Designing a minibinder for an ABM domain-containing protein

The target is an ABM domain-containing protein from Actinomycetes.

Target sequence: MSTSQQIRGTARITIHEGRLEEFRRLAARCVEIVRAEEPGTLEYAFYLDADGTHWLVHERYRDSAAGLEHMDNIGALMEELSQVCTMTGEVCGTPSPELRAALEAGGVTVYEPADSAW

Starting binder sequence: MSEEEREELRAQLERAYEIAFEFLKERHPEISDEEADRLIRKYMSMLEKAEGYGQAVQFYRMMKKAEEDVEREQ

The two are predicted to dock like this:
């Protein structure tokens, strides 16, 4: 599998006060959708700090189409998530024009590949 | 929401509108500027409650709905 097409993302999440339980419920639904419906999502991993106030999500997609499929699948849940947390982040890779437009519209910075040890 | 925060949201939505307009016209050069404007504004409320990754996701959903309307209305 070629890694030159892969899209990596990091979402940085701050949970709104009192909304952790709702966030966990919504996040679990996202994980189930990815597990059941997204063979092109290669990594979808949630990490949290000591009190669960700040979370990171590491995302990796086979290509831009897989990333767009994920956006399509979780759109309604993302609408709900926006009410319980703030979600910023960055993307690494070379997105297709369609994916790039969406990321730019959301203020998500895209970092192009440069040097690597592999 | 402070006045500064309100102005920042307005600026973010204006940028998203511009990106949507350019993208829609590039992919569908046959529709008029007025029609593109109408379609984007029809769905812009989807972006008002989001930022960052949330706004990127809702932007993609908005564009899909707008493009479906273009195809249906031709």
């Amino acid at each position: 599998m070629s890694t030159s097409q892969q899209i990596r993302g990091t979402a940085r999440i701050t949970i709104h006060e009192g909304r952790l339980e709702e966030f966990r419920r919504l996040a679990a639904r996202c994980v189930e959708i990815v597990r059941a419906e997204e063979p092109g999502t290669l990594e979808y991993a949630f990490y949290l700090d000591a009190d669960g106030t700040h979370w990171l999500v590491h995302e990796r997609y086979r290509d831009s189409a897989a990333g767009l499929e994920h956006m399509d699948n979780i759109g309604a849940l993302m609408e709900e998530l926006s009410q319980v947390c703030t979600m910023t982040g960055e993307v690494c890779g070379t997105p297709s024009p369609e994916l790039r437009a969406a990321l730019e519209a959301g203020g998500v910075t895209v970092y192009e590949p440069a040097d690597s040890a592999w | 929401m402070s006045e500064e925060e309100r102005e920042e949201l307005r600026a973010q939505l204006e940028r998203a509108y511009e990106i949507a307009f350019e993208f829609l016209k590039e992919r569908h050069p046959e529709i008029s500027d007025e029609e593109a404007d109408r379609l984007i504004r029809k769905y812009m409320s989807m972006l008002e409650k989001a930022e960052g990754y949330g706004q990127a996701v809702q932007f993609y959903r908005m564009m899909k709905k707008a493009e479906e309307d273009v195809e249906r209305e031709q």

All structures and binding changes described here are computational predictions, not experimental observations.

1. The first candidate carries E51P, in a binder loop where the glutamate only grazes target T86 and M87. It ranks higher and becomes the working design. Proline makes little contact itself, but binder Q12 gains a hydrogen bond to the backbone of target A105. The rigid ring may steady the loop leading into helix 3.

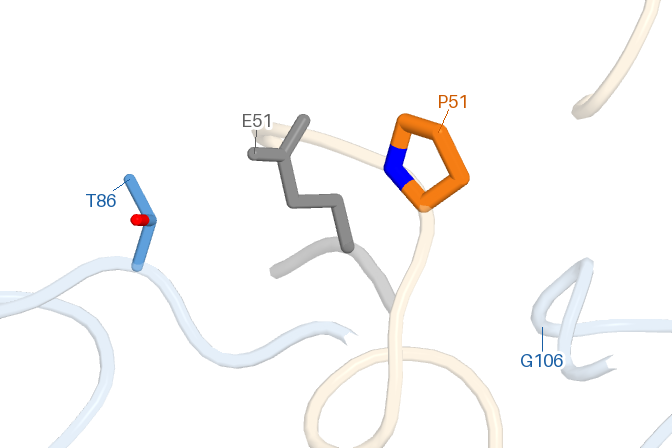
E51P near target T86 and G106, with the old side chain in gray, the new one in orange and target residues in blue. Only one of the repeated predictions is pictured each time, with dashes for its possible hydrogen bonds; only those that persist from model to model count as bonds in the text.

2. Next come Y53D and K64E, both in binder helix 3. Y53 hydrogen-bonds to the backbone of target T10 and E90 and lies against T10, A11, T88, G89, V91 and V108; K64 forms a salt bridge with target D72. Predicted binding is far weaker. Aspartate reaches only target M87 and T88, while E64 puts negative charge beside D72. Either change could be costly.

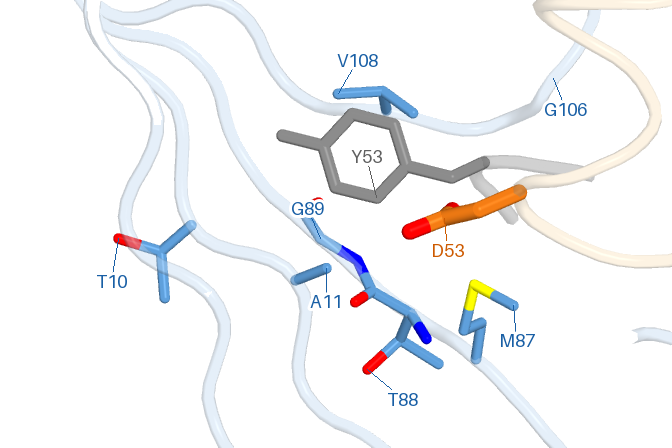
Y53D with target T10, A11, M87, T88 and V108.

3. Y53M alone replaces the tyrosine lying against the target's strands. The candidate ranks lower. Methionine touches only target M87, and the tyrosine's hydrogen bonds disappear. A greasy, flexible chain apparently cannot substitute for a broad ring with a polar tip.

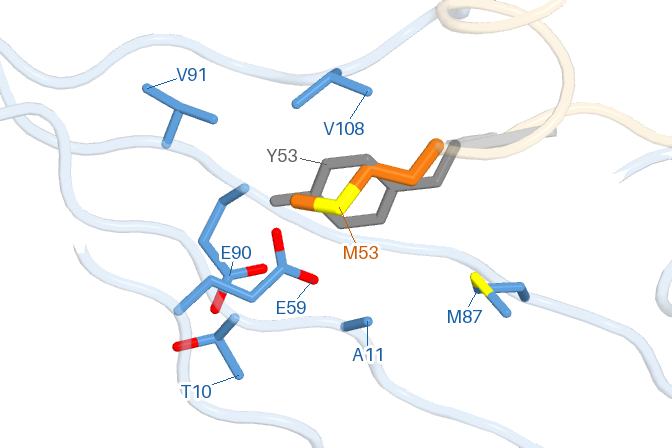
Y53M with target T10, A11, M87, E90 and V91.

4. Y53I changes the same tyrosine, alongside A56F, where the helix 3 alanine lightly brushes target M71, L103 and their neighbors. Predicted affinity falls sharply. F56 rests against target M71, L103 and V108, but I53 touches only M87, and the backbone hydrogen bond from binder G52 to target G106 is lost. Losing tyrosine probably hurts, and the added bulk may also displace the helix.

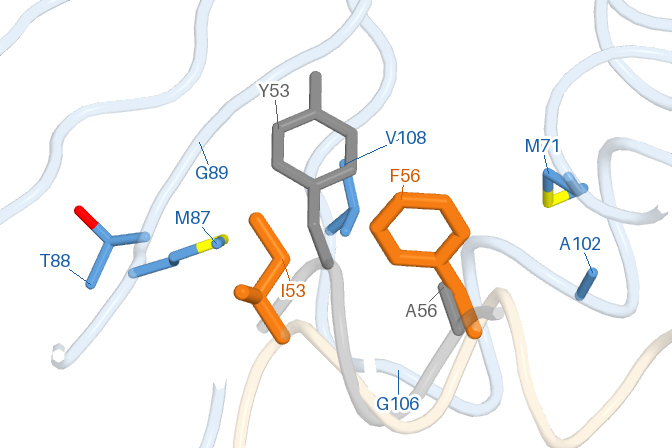
Y53I and A56F with target M71, M87, G106 and V108.

5. F23K replaces a ring in binder helix 1 that covers target P97, E98 and A101. The ranking hardly moves. Lysine retains contact with A101 and forms no salt bridge with E98. The ring's wider coverage seems dispensable.

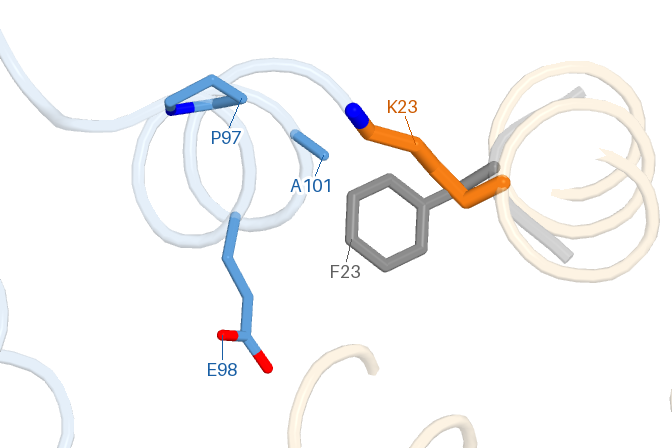
F23K with target P97, E98 and A101.

6. F23L changes that ring again, together with Y60Q in helix 3, where tyrosine contacts target L68, M71, D72 and E98. This candidate is expected to be a weaker binder. L23 only skims target A101; Q60 keeps L68 and hydrogen-bonds to E98, but leaves M71 and D72. Since position 23 tolerates lysine, reduced packing at 60 is the likelier cause, though it is not tested alone.

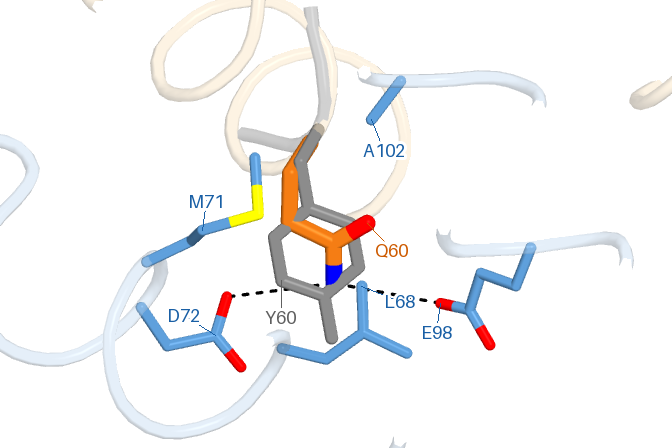
Y60Q with target L68, M71, D72 and E98.

7. Q55E and Y60W alter binder helix 3, where Q55 rests on target G106 and Y60 on the patch around L68 and M71. Predicted binding is weaker. E55 draws back from G106, while tryptophan keeps most of the packing and hydrogen-bonds to target D72. An acid may suit this generally acidic target poorly, or the larger ring may fit awkwardly; the pair leaves this open.

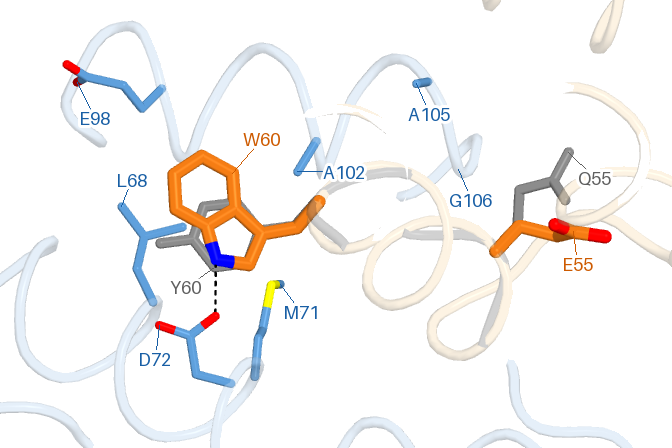
Y60W and Q55E with target L68, M71, D72, E98 and G106.

8. F23L, at the ring over target P97, E98 and A101, now accompanies K49R, at a binder loop lysine with no lasting target contact. Predicted affinity is about unchanged. Leucine sits on target A101 and arginine reaches S82. Leucine's apparent acceptability here adds to the suspicion that Y60Q causes the earlier decline.

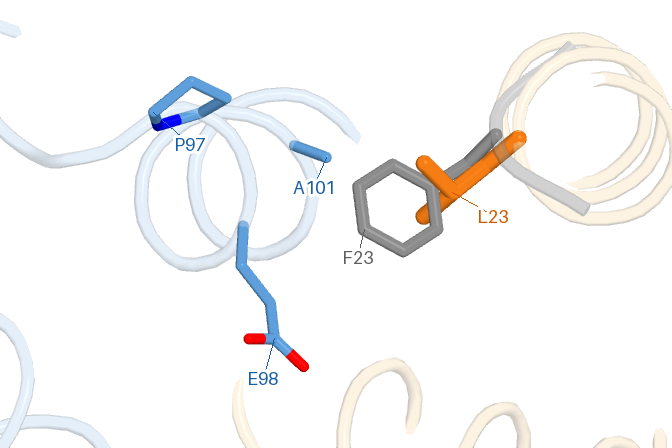
F23L with target P97, E98 and A101.

9. R61Y replaces a helix 3 arginine that forms a salt bridge with target E79 and a hydrogen bond to the backbone of G75. The candidate ranks far lower. Tyrosine lies against target G75 and A76 but makes neither polar interaction. This site appears to need charge and hydrogen bonding more than a ring's surface.

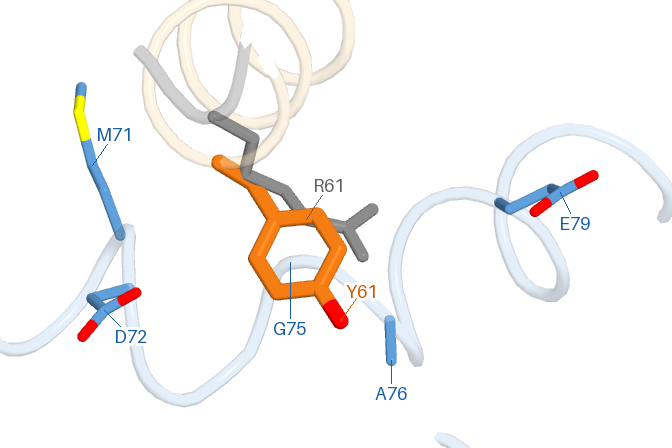
R61Y with target G75, A76 and E79.

10. In binder helix 3, F59H changes a ring seated on target A101, A102 and A105. Predicted affinity drops steeply. Histidine retains only A105. Alanines offer small nonpolar side chains, which a smaller, more polar ring probably covers poorly.

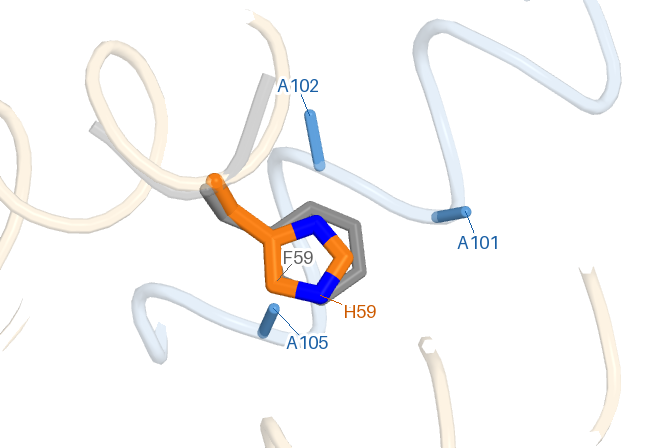
F59H with target A101, A102 and A105.

11. Q12S shortens the helix 1 glutamine that hydrogen-bonds to the backbone of target A105. Predicted binding stays much the same. Serine makes no consistent target contact, suggesting that this hydrogen bond contributes little.

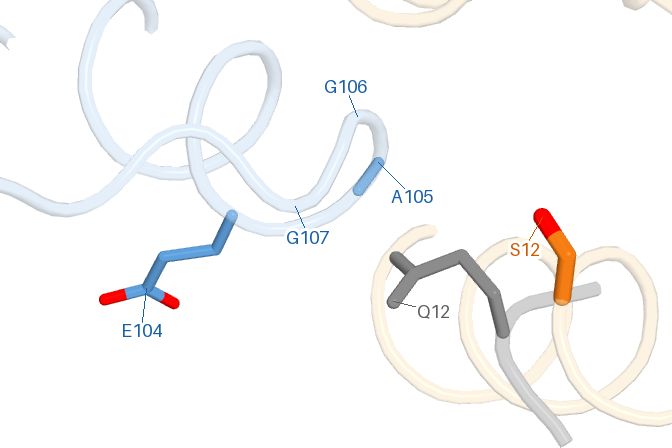
Q12S near target E104, A105 and G106.

12. I19V trims a binder helix 1 residue that touches target A101, E104 and A105. A weaker binder is expected. Valine keeps A101 and E104 but no longer reaches A105. Isoleucine's extra carbon likely helps cover the same alanine patch that binder F59 occupies.

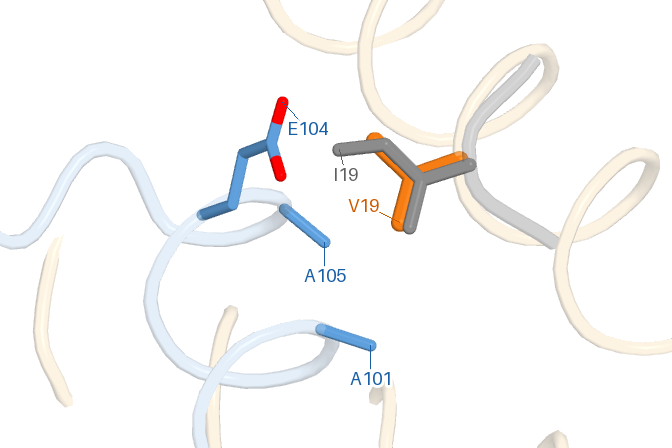
I19V with target A101, E104 and A105.

13. G54N adds a side chain in binder helix 3, where glycine makes only glancing contact with target M78, S82 and M87. The candidate ranks about level with the working design. Asparagine settles against M78 and S82, but binder Q12, G52 and Y53 lose hydrogen bonds to target A105, G106 and T10, respectively. Gains and losses may cancel.

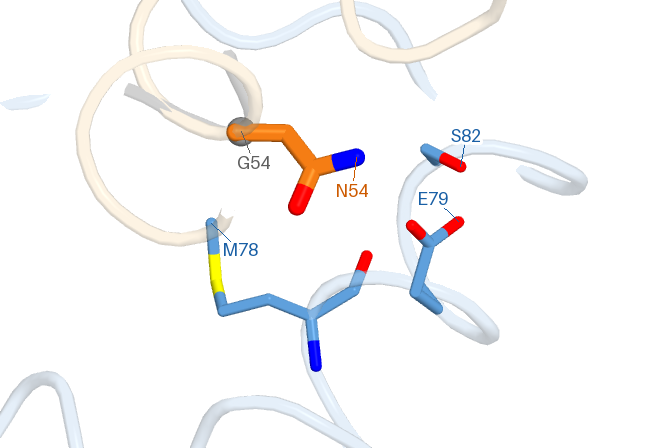
G54N with target M78, E79 and S82.

14. Q12R revisits the glutamine bonded to the backbone of target A105. Predicted affinity falls. Arginine finds no stable partner on the target. Serine gives up the same bond without penalty, so the contacts do not explain this result.

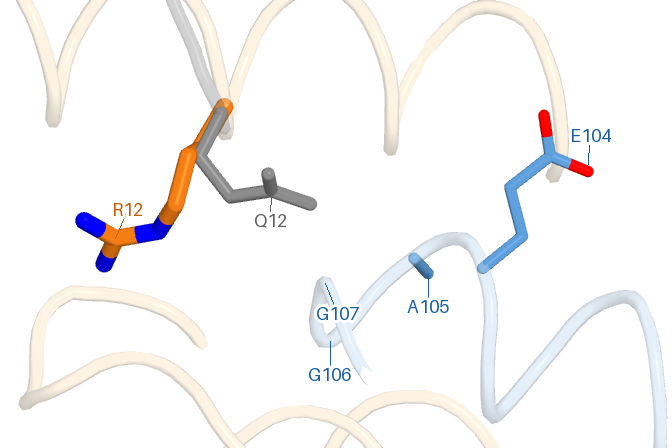
Q12R near target E104, A105 and G106.

15. P51I replaces the loop proline that grazes target M87, T88 and G106, while V57I enlarges a helix 3 valine resting on target M71 and M78. Predicted binding is much weaker. I51 hardly touches the target, and I57 adds contact with target I74. Losing proline may loosen the loop, or isoleucine may crowd the methionines. An added contact does not guarantee a better fit.

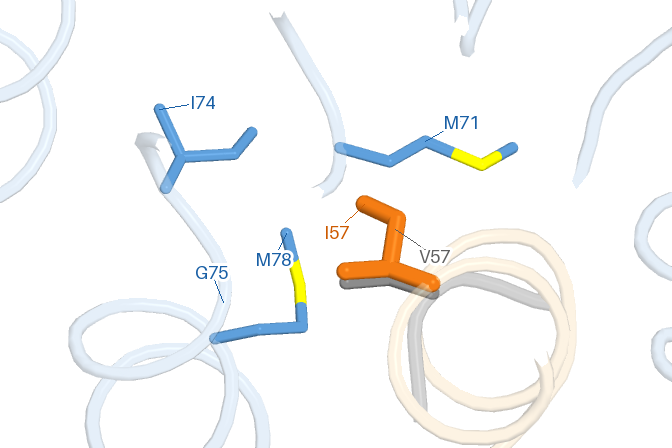
V57I with target M71, I74, G75 and M78.

16. F23Y adds a hydroxyl to the ring over target P97, E98 and A101, and Q55R lengthens the side chain on target G106. Predicted affinity rises, and both replacements enter the working design. Y23 leaves P97 but hydrogen-bonds to E98, while R55 spans target A105 and G106. The new hydrogen bond, wider packing and added positive charge could each help, and their shares are unknown.

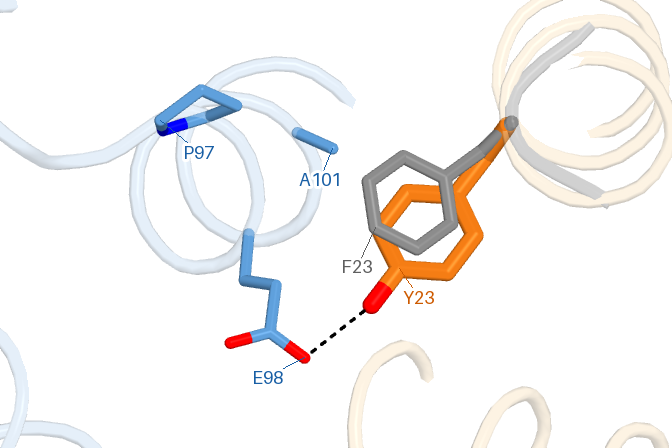
F23Y with target P97, E98 and A101.

17. R27Q replaces a helix 1 arginine that forms a salt bridge with target E98 in the working design, and R55I replaces the one on target A105 and G106. This candidate ranks lower. Q27 loses touch with the target; I55 keeps the arginine's partners, but binder G52 and Y53 lose hydrogen bonds to target G106 and T10. Reduced positive charge is a plausible cause, though neither replacement is isolated.

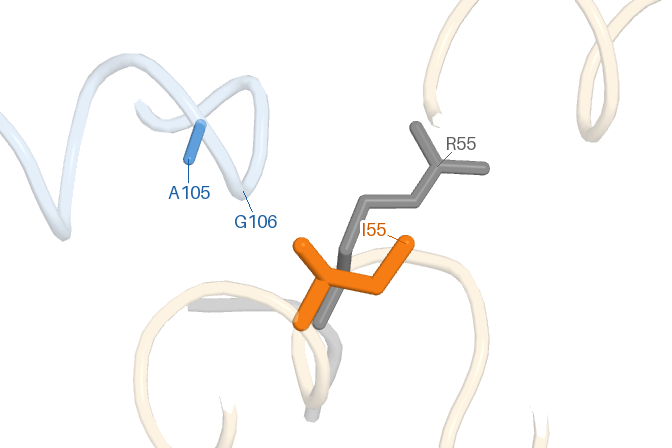
R55I with target A105 and G106.

18. Y23F removes the hydroxyl bonded to target E98, and Y53Q replaces the tyrosine against the target's strands. The result is expected to be a far weaker binder. F23 regains target P97 but loses the hydrogen bond. Q53 contacts target M87, T88 and V108, without bonding to T10 or E90. Given the decline with Y53M alone, position 53 probably accounts for much of the loss.

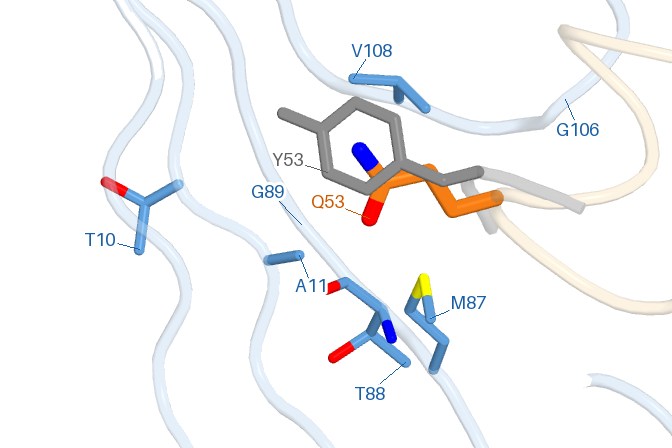
Y53Q with target T10, A11, M87, T88 and V108.

The best design overall is candidate 16, carrying E51P, F23Y and Q55R. It ranks far higher than the starting binder, and its interface is predicted with confidence.

Final binder sequence: MSEEEREELRAQLERAYEIAFEYLKERHPEISDEEADRLIRKYMSMLEKAPGYGRAVQFYRMMKKAEEDVEREQ

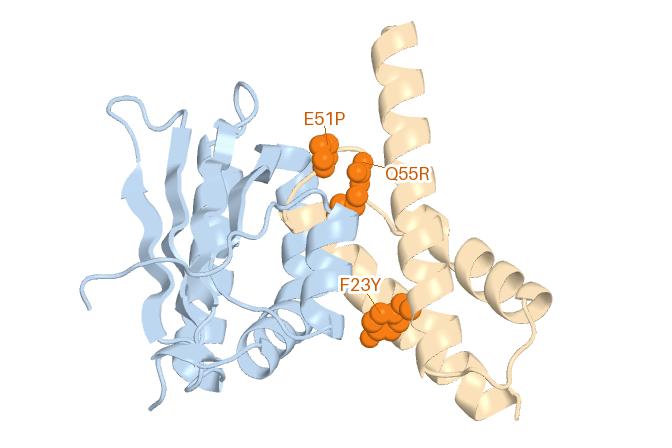
The final complex, with the target in pale blue, the binder in pale orange and side chains that differ from the start as orange spheres.

The predictions favor an interface carried mainly by binder helix 3. They call for tyrosine at 53, packed against the target's strands and bonded to the backbone of T10 and E90; phenylalanine at 59, supported by isoleucine at 19, over the target's alanine patch; and arginine at 61, facing target E79. Proline is preferred at binder position 51.

Evidence from paired replacements is less certain, but favors binder Y23 with R55, and keeping R27 by target E98, K64 by D72, and V57 and Y60 around M71. Binder positions 23, 49 and 54 tolerate some variation, and 12 accepts serine but fares worse with arginine. The changes to avoid are smaller or ringless side chains at 53, a polar ring at 59, trimming 19 and removing positive charge opposite the target's acids. Extra bulk at 56, 57 or 60 also deserves caution, since it appears only in candidates with weaker predicted binding.